A histidine on a strand of the target, a NUDIX hydrolase from Actinomycetes, lies among the residues facing a small helical binder. All structures and outcomes here are computed, and none comes from an experiment.

Target sequence: MRWRVNSKRTLYQDQWVHLRTADVELPDGRHLDHRLIETGPGVGAVVVVDHKVLLLWRHRFITDTWGWEIPLGGIEPGESAEAAARREVEEETGWRPTGALTPLTYTQPSPGLITSEHHIFRAEQAELIGEPRDYFESERIEWIPLTDVRRLIDTGDITAATTLTVLLYLA

Starting binder: SSERVRAVMDVSREELIELLEKAEETDDPDEVKALLRQAEFDKRFVRSLKVGGDEAAEAKKERLLELFDRVIDRIEELLEEKRQ

Predicted complex (target, then binder):
């Protein structure tokens, strides 16, 4: 059943986070005061060349975990989704996608709390052009054989939801 | 800000028009199918944009989504025509 949203109000907002609460009317007439976080979309690409995928080994301080991730980030003014995906790959890895980007998949990372949606392209060609823009965002950038992906998932080295989803799509 | 999102919407509109032009020019139904999937993907991206309660930006977004629907319908028609 669809729940009715009667109103929303801001609890906190800055340049990084927009925390709201919604007055939600249940089908039986009860009301919830439901928290939500409003964020813009995320865009990224899985880059696969010669049966290997380009991944970043990074630490996430919020969960205090290490994991392999695809390049993924927000949009900048005047960017299409494709342009944003190309930029994120280049900035985070130092590799520039050089061929067509094709749609791969869409995810909702945490739809019970966060409005974020992820739009993921596939790239099949890239060239190394330099260093990642911010050296501290990841420890390593590697081309991982696709045959290793399942093992890395099983050992808990791939846990970020969108990365995991995208890599299973390729398996 | 809503100004940043408006700029994204302008680029998305331009790309949608290019997709339609390519779909009209090609005789390859597999290419038309790929263009259709791209248009559907781009529509979902536009739908996910947050305009922060700016009424003018919200109306612009809605008009753009309606344009996506019309173009997707047209590309679907082209796909059926080229398969026959």
């Amino acid at each position: 059943m669809r729940w009715r949203v009667n109103s929303k109000r801001t609890l906190y907002q800055d340049q990084w986070v927009h925390l709201r609460t919604a007055d939600v009317e249940l089908p039986d007439g009860r009301h919830l005061d439901h928290r939500l976080i409003e964020t813009g979309p995320g865009v990224g690409a899985v880059v696969v060349v010669d049966h290997k995928v380009l991944l970043l080994w990074r630490h996430r301080f919020i969960t205090d975990t290490w994991g392999w991730e695809i390049p993924l980030g927000g949009i900048e003014p005047g960017e299409s989704a494709e342009a944003a995906a190309r930029r994120e790959v280049e900035e985070e890895t130092g590799w520039r996608p050089t061929g067509a980007l094709t749609p791969l998949t869409y995810t909702q990372p945490s739809p019970g709390l966060i409005t974020s949606e992820h739009h993921i392209f596939r790239a099949e060609q890239a060239e190394l052009i330099g260093e990642p823009r911010d050296y501290f965002e990841s420890e390593r950038i590697e081309w991982i054989p696709l045959t290793d992906v399942r093992r890395l998932i099983d050992t808990g080295d791939i846990t970020a939801a969108t990365t995991l989803t995208v890599l299973l799509y390729l398996a | 800000s809503s100004e940043r999102v408006r700029a994204v919407m302008d680029v998305s509109r331009e790309e949608l028009i290019e997709l339609l032009e390519k779909a009209e020019e090609t005789d390859d139904p597999d290419e038309v199918k790929a263009l259709l999937r791209q248009a559907e993907f781009d529509k979902r991206f536009v739908r996910s944009l947050k305009v922060g309660g700016d009424e003018a930006a919200e109306a612009k977004k809605e008009r753009l989504l309606e344009l996506f629907d019309r173009v997707i319908d047209r590309i679907e028609e082209l796909l059926e025509e080229k398969r026959q």

Each variant mutates the binder and is compared with the baseline, the best design so far.

Problem. V8L lengthens the binder's Val8, which rests against target Ile75 from the first helix. Is it predicted to help binding, hinder it, or neither?

Solution. It is a large predicted hindrance. No reliable pose emerges; perhaps a longer hydrocarbon fits poorly beside this target loop.

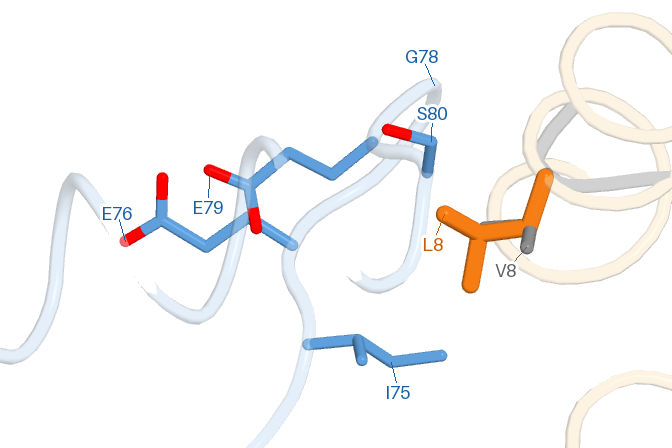
V8L on the earlier pose near target Ile75 and Glu79, with the old side chain gray, the new one orange and target residues blue. In every panel, a dashed line is a polar contact in that particular model; the text follows the consensus of the predictions, so the two can differ.

Problem. Phe45, on the binder's second helix, touches target Pro41, Val43, Ile75, Ala81 and His119. Does F45W improve modelled recognition of the target?

Solution. No, modelled recognition worsens greatly, leaving no dependable pose. Tryptophan's double ring may be too large for this mostly nonpolar pocket.

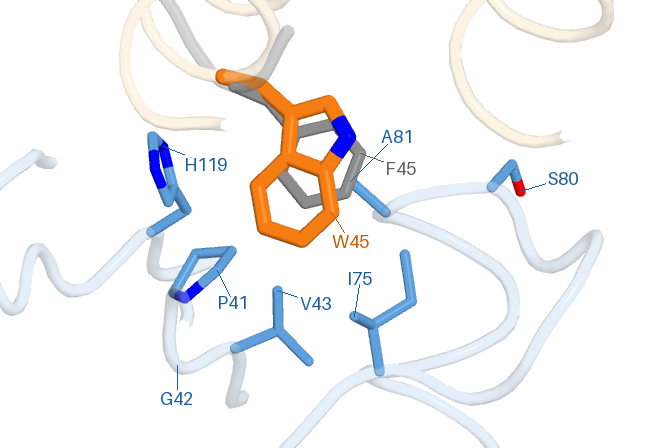
F45W among target Pro41, Val43, Ile75 and His119.

Problem. The binder's Arg44 lies against target Tyr106 and His119, and its loop residue Leu49 against target Pro41. Which way, if any, does R44K+L49M move predicted binding?

Solution. Sharply downward, with no trustworthy pose. Charge and hydrophobicity are conserved, so shape may matter, but neither mutation can be blamed individually.

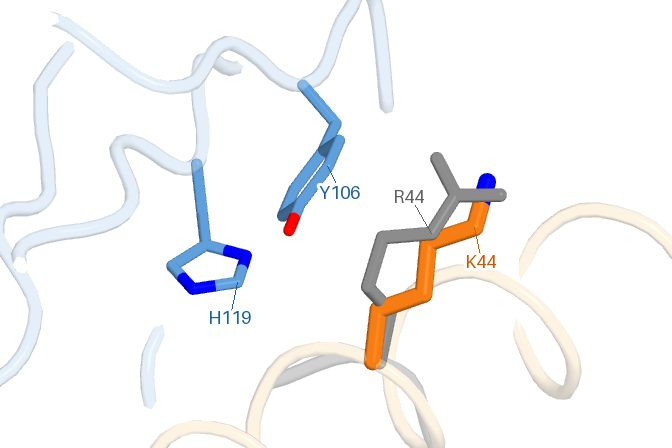
R44K beside target Tyr106 and His119.

Problem. V8N puts an amide where the binder's Val8 meets target Ile75. Is this variant a predicted improvement over the baseline?

Solution. Yes, and it becomes the baseline. Asn8 hydrogen-bonds to the backbone of target Glu76 and Glu79 and touches Pro77, while binder Phe45 gains target Ser80. The loop's backbone probably offers polar partners that neither valine nor leucine can use.

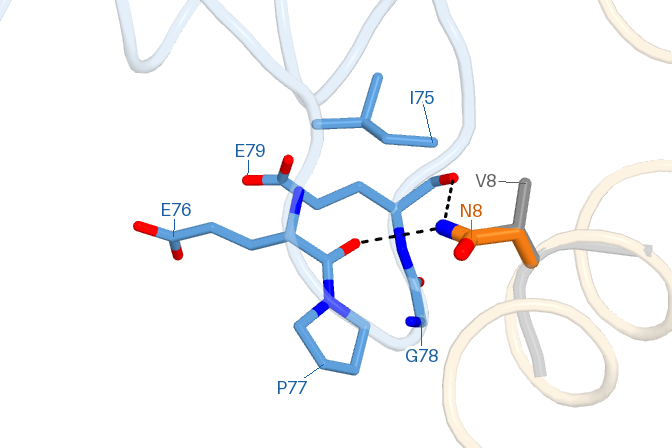
V8N beside target Glu76, Pro77 and Glu79.

Problem. The binder's Glu15 hydrogen-bonds to target Ser80, and its Phe41 covers target Pro103, His119, Ile120 and Phe121. What is the predicted verdict on E15L+F41D: help, hindrance or neither?

Solution. A severe hindrance, with no credible pose. Placing a carboxylate on a largely nonpolar patch is plausibly costly, though this pair cannot separate the two mutations.

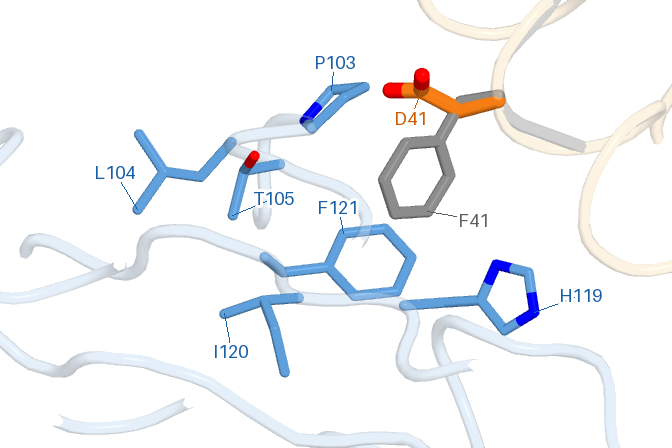
F41D on the earlier pose, near target Pro103, His119 and Phe121.

Problem. Gln38, on the binder's second helix, leans on target Pro103. Does Q38M confer better predicted recognition?

Solution. Yes, predicted recognition improves, and Q38M joins V8N in the baseline. Met38 keeps Pro103 and reaches target Phe121, while binder Glu15 now also packs against target Ser80. A flexible, nonpolar side chain likely suits these two rings better than an amide does.

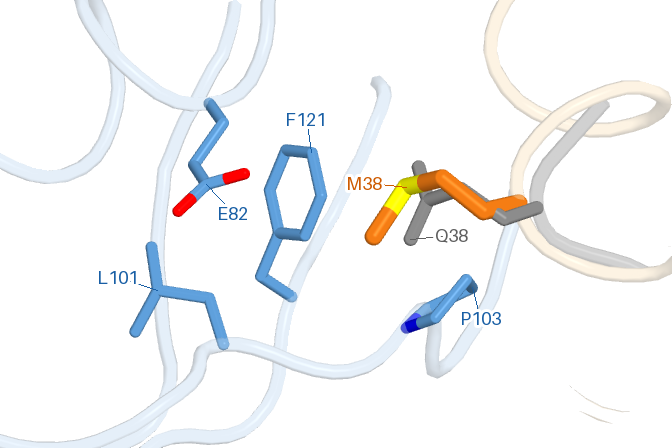
Q38M near target Pro103 and Phe121.

Problem. F45N makes the binder's Phe45 small and polar, in its pocket of target Pro41, Val43, Ile75, Ser80, Ala81 and His119. In what direction, if any, does computed binding move?

Solution. Far downward. The binder adopts a different pose, with Asn45 only grazing Pro41 and Ile75. Asparagine presumably cannot replace the ring's broad hydrophobic surface.

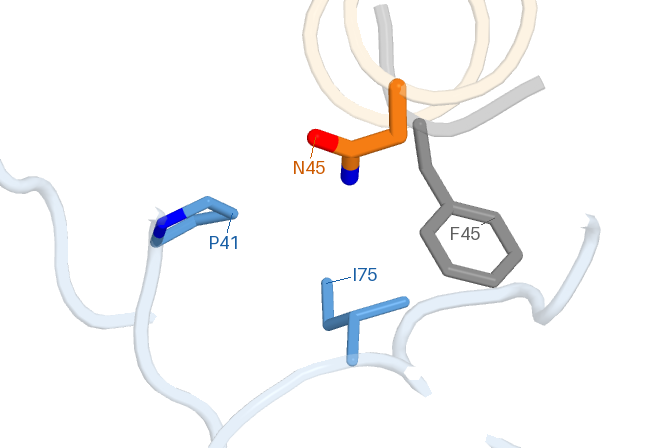
F45N near target Pro41 and Ile75, with the old binder laid onto the new pose.

Problem. Ala7, on the binder's first helix, just brushes target Pro77 and Gly78. Is the A7K variant expected to beat the baseline?

Solution. No, it is predicted to be on par, so the baseline stands. Lys7 settles against Pro77, but this apparently peripheral contact adds little.

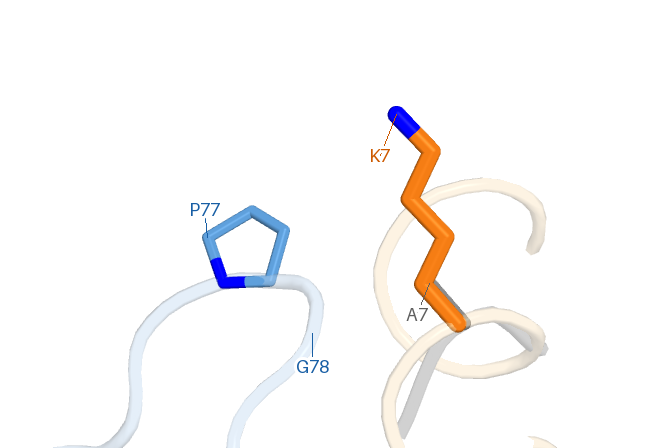
A7K beside target Pro77 and Gly78.

Problem. A7R gives the same binder alanine, at the fringe of target Pro77 and Gly78, a guanidinium group. Does the prediction call it a help, a hindrance or neither?

Solution. Neither, really. Arg7 skims the same two residues. Like lysine, it forms no salt bridge, which may explain why the charge earns nothing.

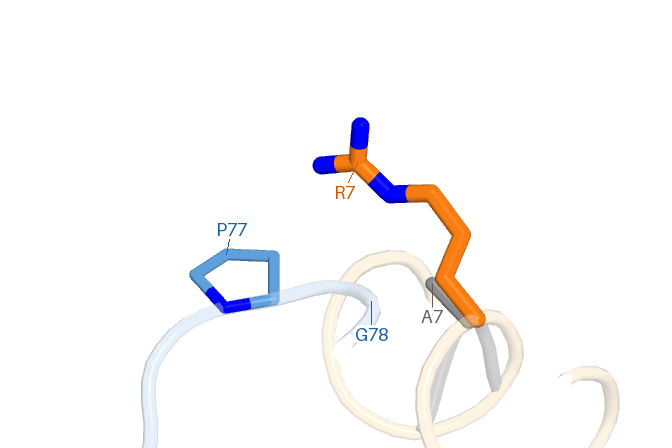
A7R beside target Pro77 and Gly78.

Problem. The binder's Glu15 both hydrogen-bonds to and presses against target Ser80. Does E15L alone improve computed recognition?

Solution. No; computed recognition is essentially unaffected, although Leu15 hardly reaches Ser80. The hydrogen bond seems dispensable, which points toward F41D as the harmful half of the earlier pair.

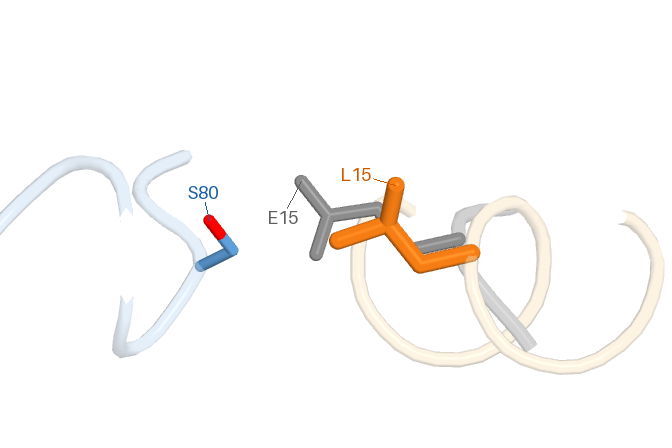
E15L next to target Ser80.

Problem. F45V puts a small hydrophobic residue where the binder's Phe45 spans target Pro41, Val43, Ile75, Ser80, Ala81 and His119. Does predicted binding rise, fall or stay put?

Solution. It falls steeply, and no convincing pose remains. Hydrophobicity alone appears insufficient, as valine is probably too short to fill the pocket.

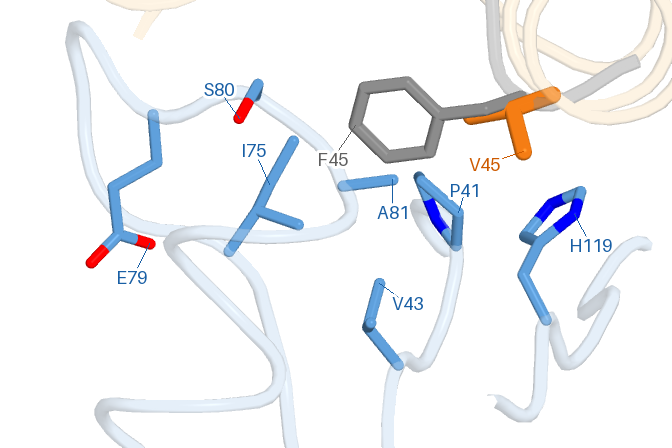
F45V on the earlier pose, among target Pro41, Val43, Ile75 and His119.

Problem. F45W returns, now alongside binder Asn8 and Met38, replacing the ring that contacts those same six target residues. Is this variant a modelled improvement over the baseline?

Solution. No, it is a long step backward in the model. Trp45 keeps Pro41, Ile75, Ala81 and His119 but loses Val43 and Ser80. Binder Ser48 gains target Pro41, while binder Glu15, Leu49 and Lys50 lose packing with target Ser80, Pro41 and Glu38, respectively. The larger ring seems to seat poorly and unsettle its neighbors.

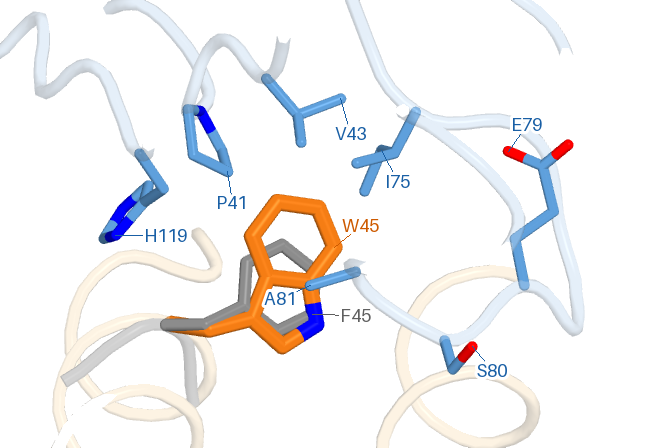
F45W among target Pro41, Ile75, Ala81 and His119.

Problem. Arg37, on the binder's second helix, makes only glancing contact with target Pro103. Would R37Y be expected to help binding, hinder it, or neither?

Solution. It is predicted to hinder it greatly. Tyr37 finds no lasting target contact, and binder Lys50 loses target Glu38. These small contact changes do not explain so large a drop.

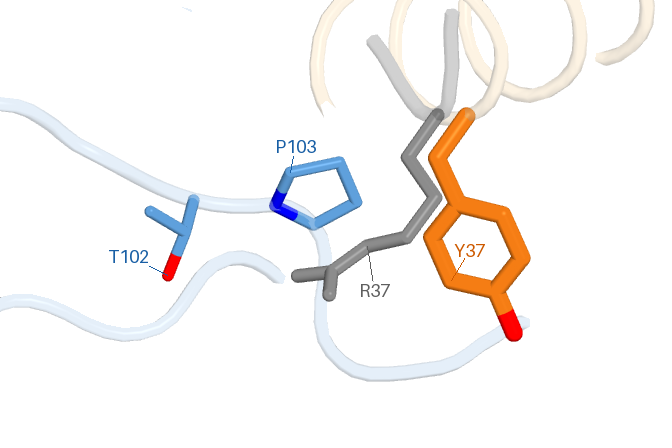
R37Y near target Thr102 and Pro103.

Problem. E15S shortens the binder's Glu15, which packs and hydrogen-bonds with target Ser80. Is recognition predicted to improve?

Solution. No; predicted recognition stays about the same. Ser15 scarcely meets Ser80, and together with the leucine result this suggests a tolerant position.

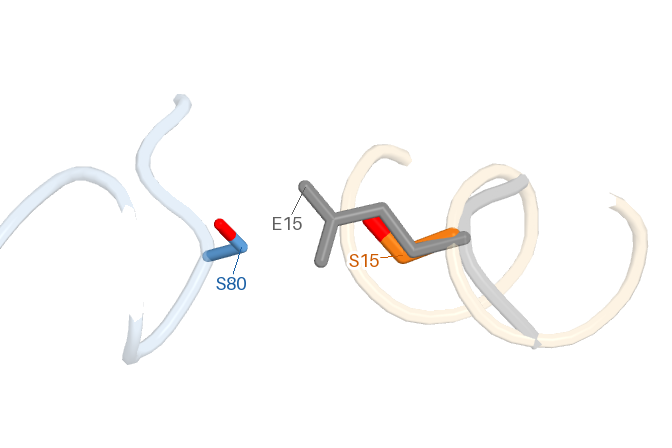
E15S next to target Ser80.

Problem. The binder's Phe41 sits on target Pro103, His119, Ile120 and Phe121, and its Arg44 on target Tyr106 and His119. Where does F41W+R44Y take modelled binding?

Solution. A long way down. Trp41 adds Thr105 and Tyr106 but loses Ile120, while Tyr44 gives up Tyr106 and only brushes His119. Two bulky rings a helical turn apart may compete for space, though either mutation could be responsible.

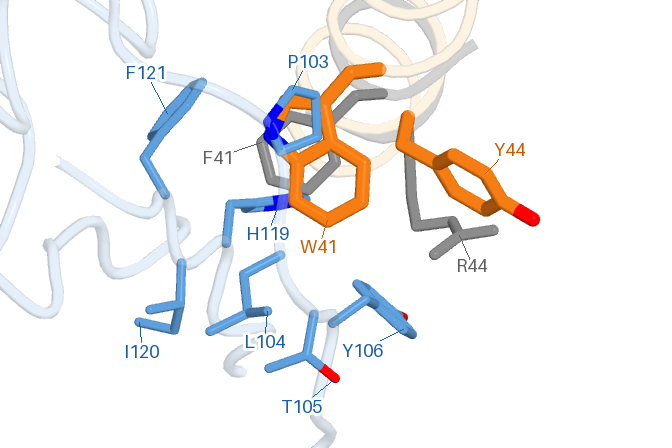
F41W+R44Y near target Pro103, Tyr106, His119 and Phe121.

Problem. The binder's Val11 contacts target Gly78 and Ser80, and its Asp42 lightly touches target Ala81. Is the V11A+D42N variant a predicted improvement over the baseline?

Solution. Yes, and both mutations are kept. Ala11 retains only Ser80, while Asn42 grazes Ala81 and Phe121. Less bulk might let the target loop nestle closer, or removing a negative charge might ease repulsion from target Glu82; the credit cannot be divided.

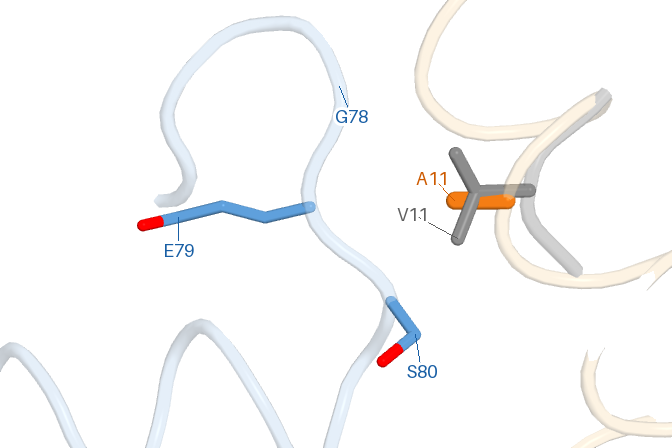
V11A beside target Gly78, Glu79 and Ser80.

The best design overall is V8N+V11A+Q38M+D42N, with a confidently modelled interface and far better predicted binding than the start.

Final binder: SSERVRANMDASREELIELLEKAEETDDPDEVKALLRMAEFNKRFVRSLKVGGDEAAEAKKERLLELFDRVIDRIEELLEEKRQ

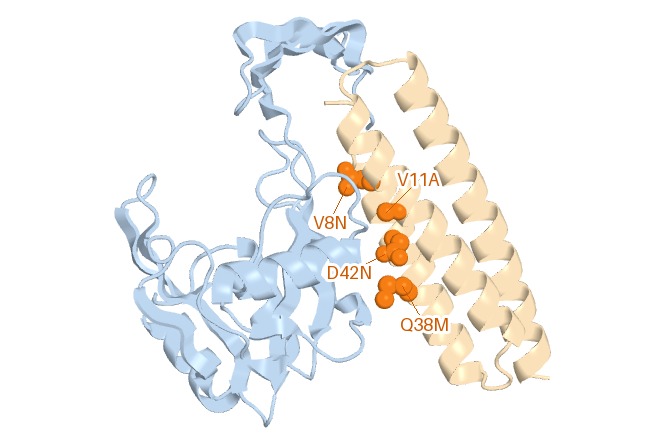
The final complex, with the target pale blue, the binder pale orange and side chains that differ from the start as orange spheres.

The predictions favor a nonpolar center on the binder's second helix. Phe45 fills the pocket around target Pro41, Val43, Ile75 and His119, where larger, smaller and polar replacements all fare far worse. Phe41 and Met38 cover target Pro103 and Phe121. On the first helix, the predictions favor Asn8, whose amide bonds to the backbone of the target's Glu76–Glu79 loop, and favor Ala11 and Asn42 as a pair.

Around this center, the final model keeps binder Arg44 against target Tyr106 and His119, Ser48 hydrogen-bonded to His119, Leu49 on Pro41, and Lys50 in a salt bridge with Glu117. These contacts are not tested singly. Binder Arg37 hydrogen-bonds to the backbone of target Pro103 in this model.

Binder positions 7 and 15 accept the substitutions tried without predicted gain. The predictions favor avoiding leucine at 8 and tyrosine at 37, and leaving Phe45 alone. They also caution against changing Phe41 or Arg44, though that evidence comes only from double mutations.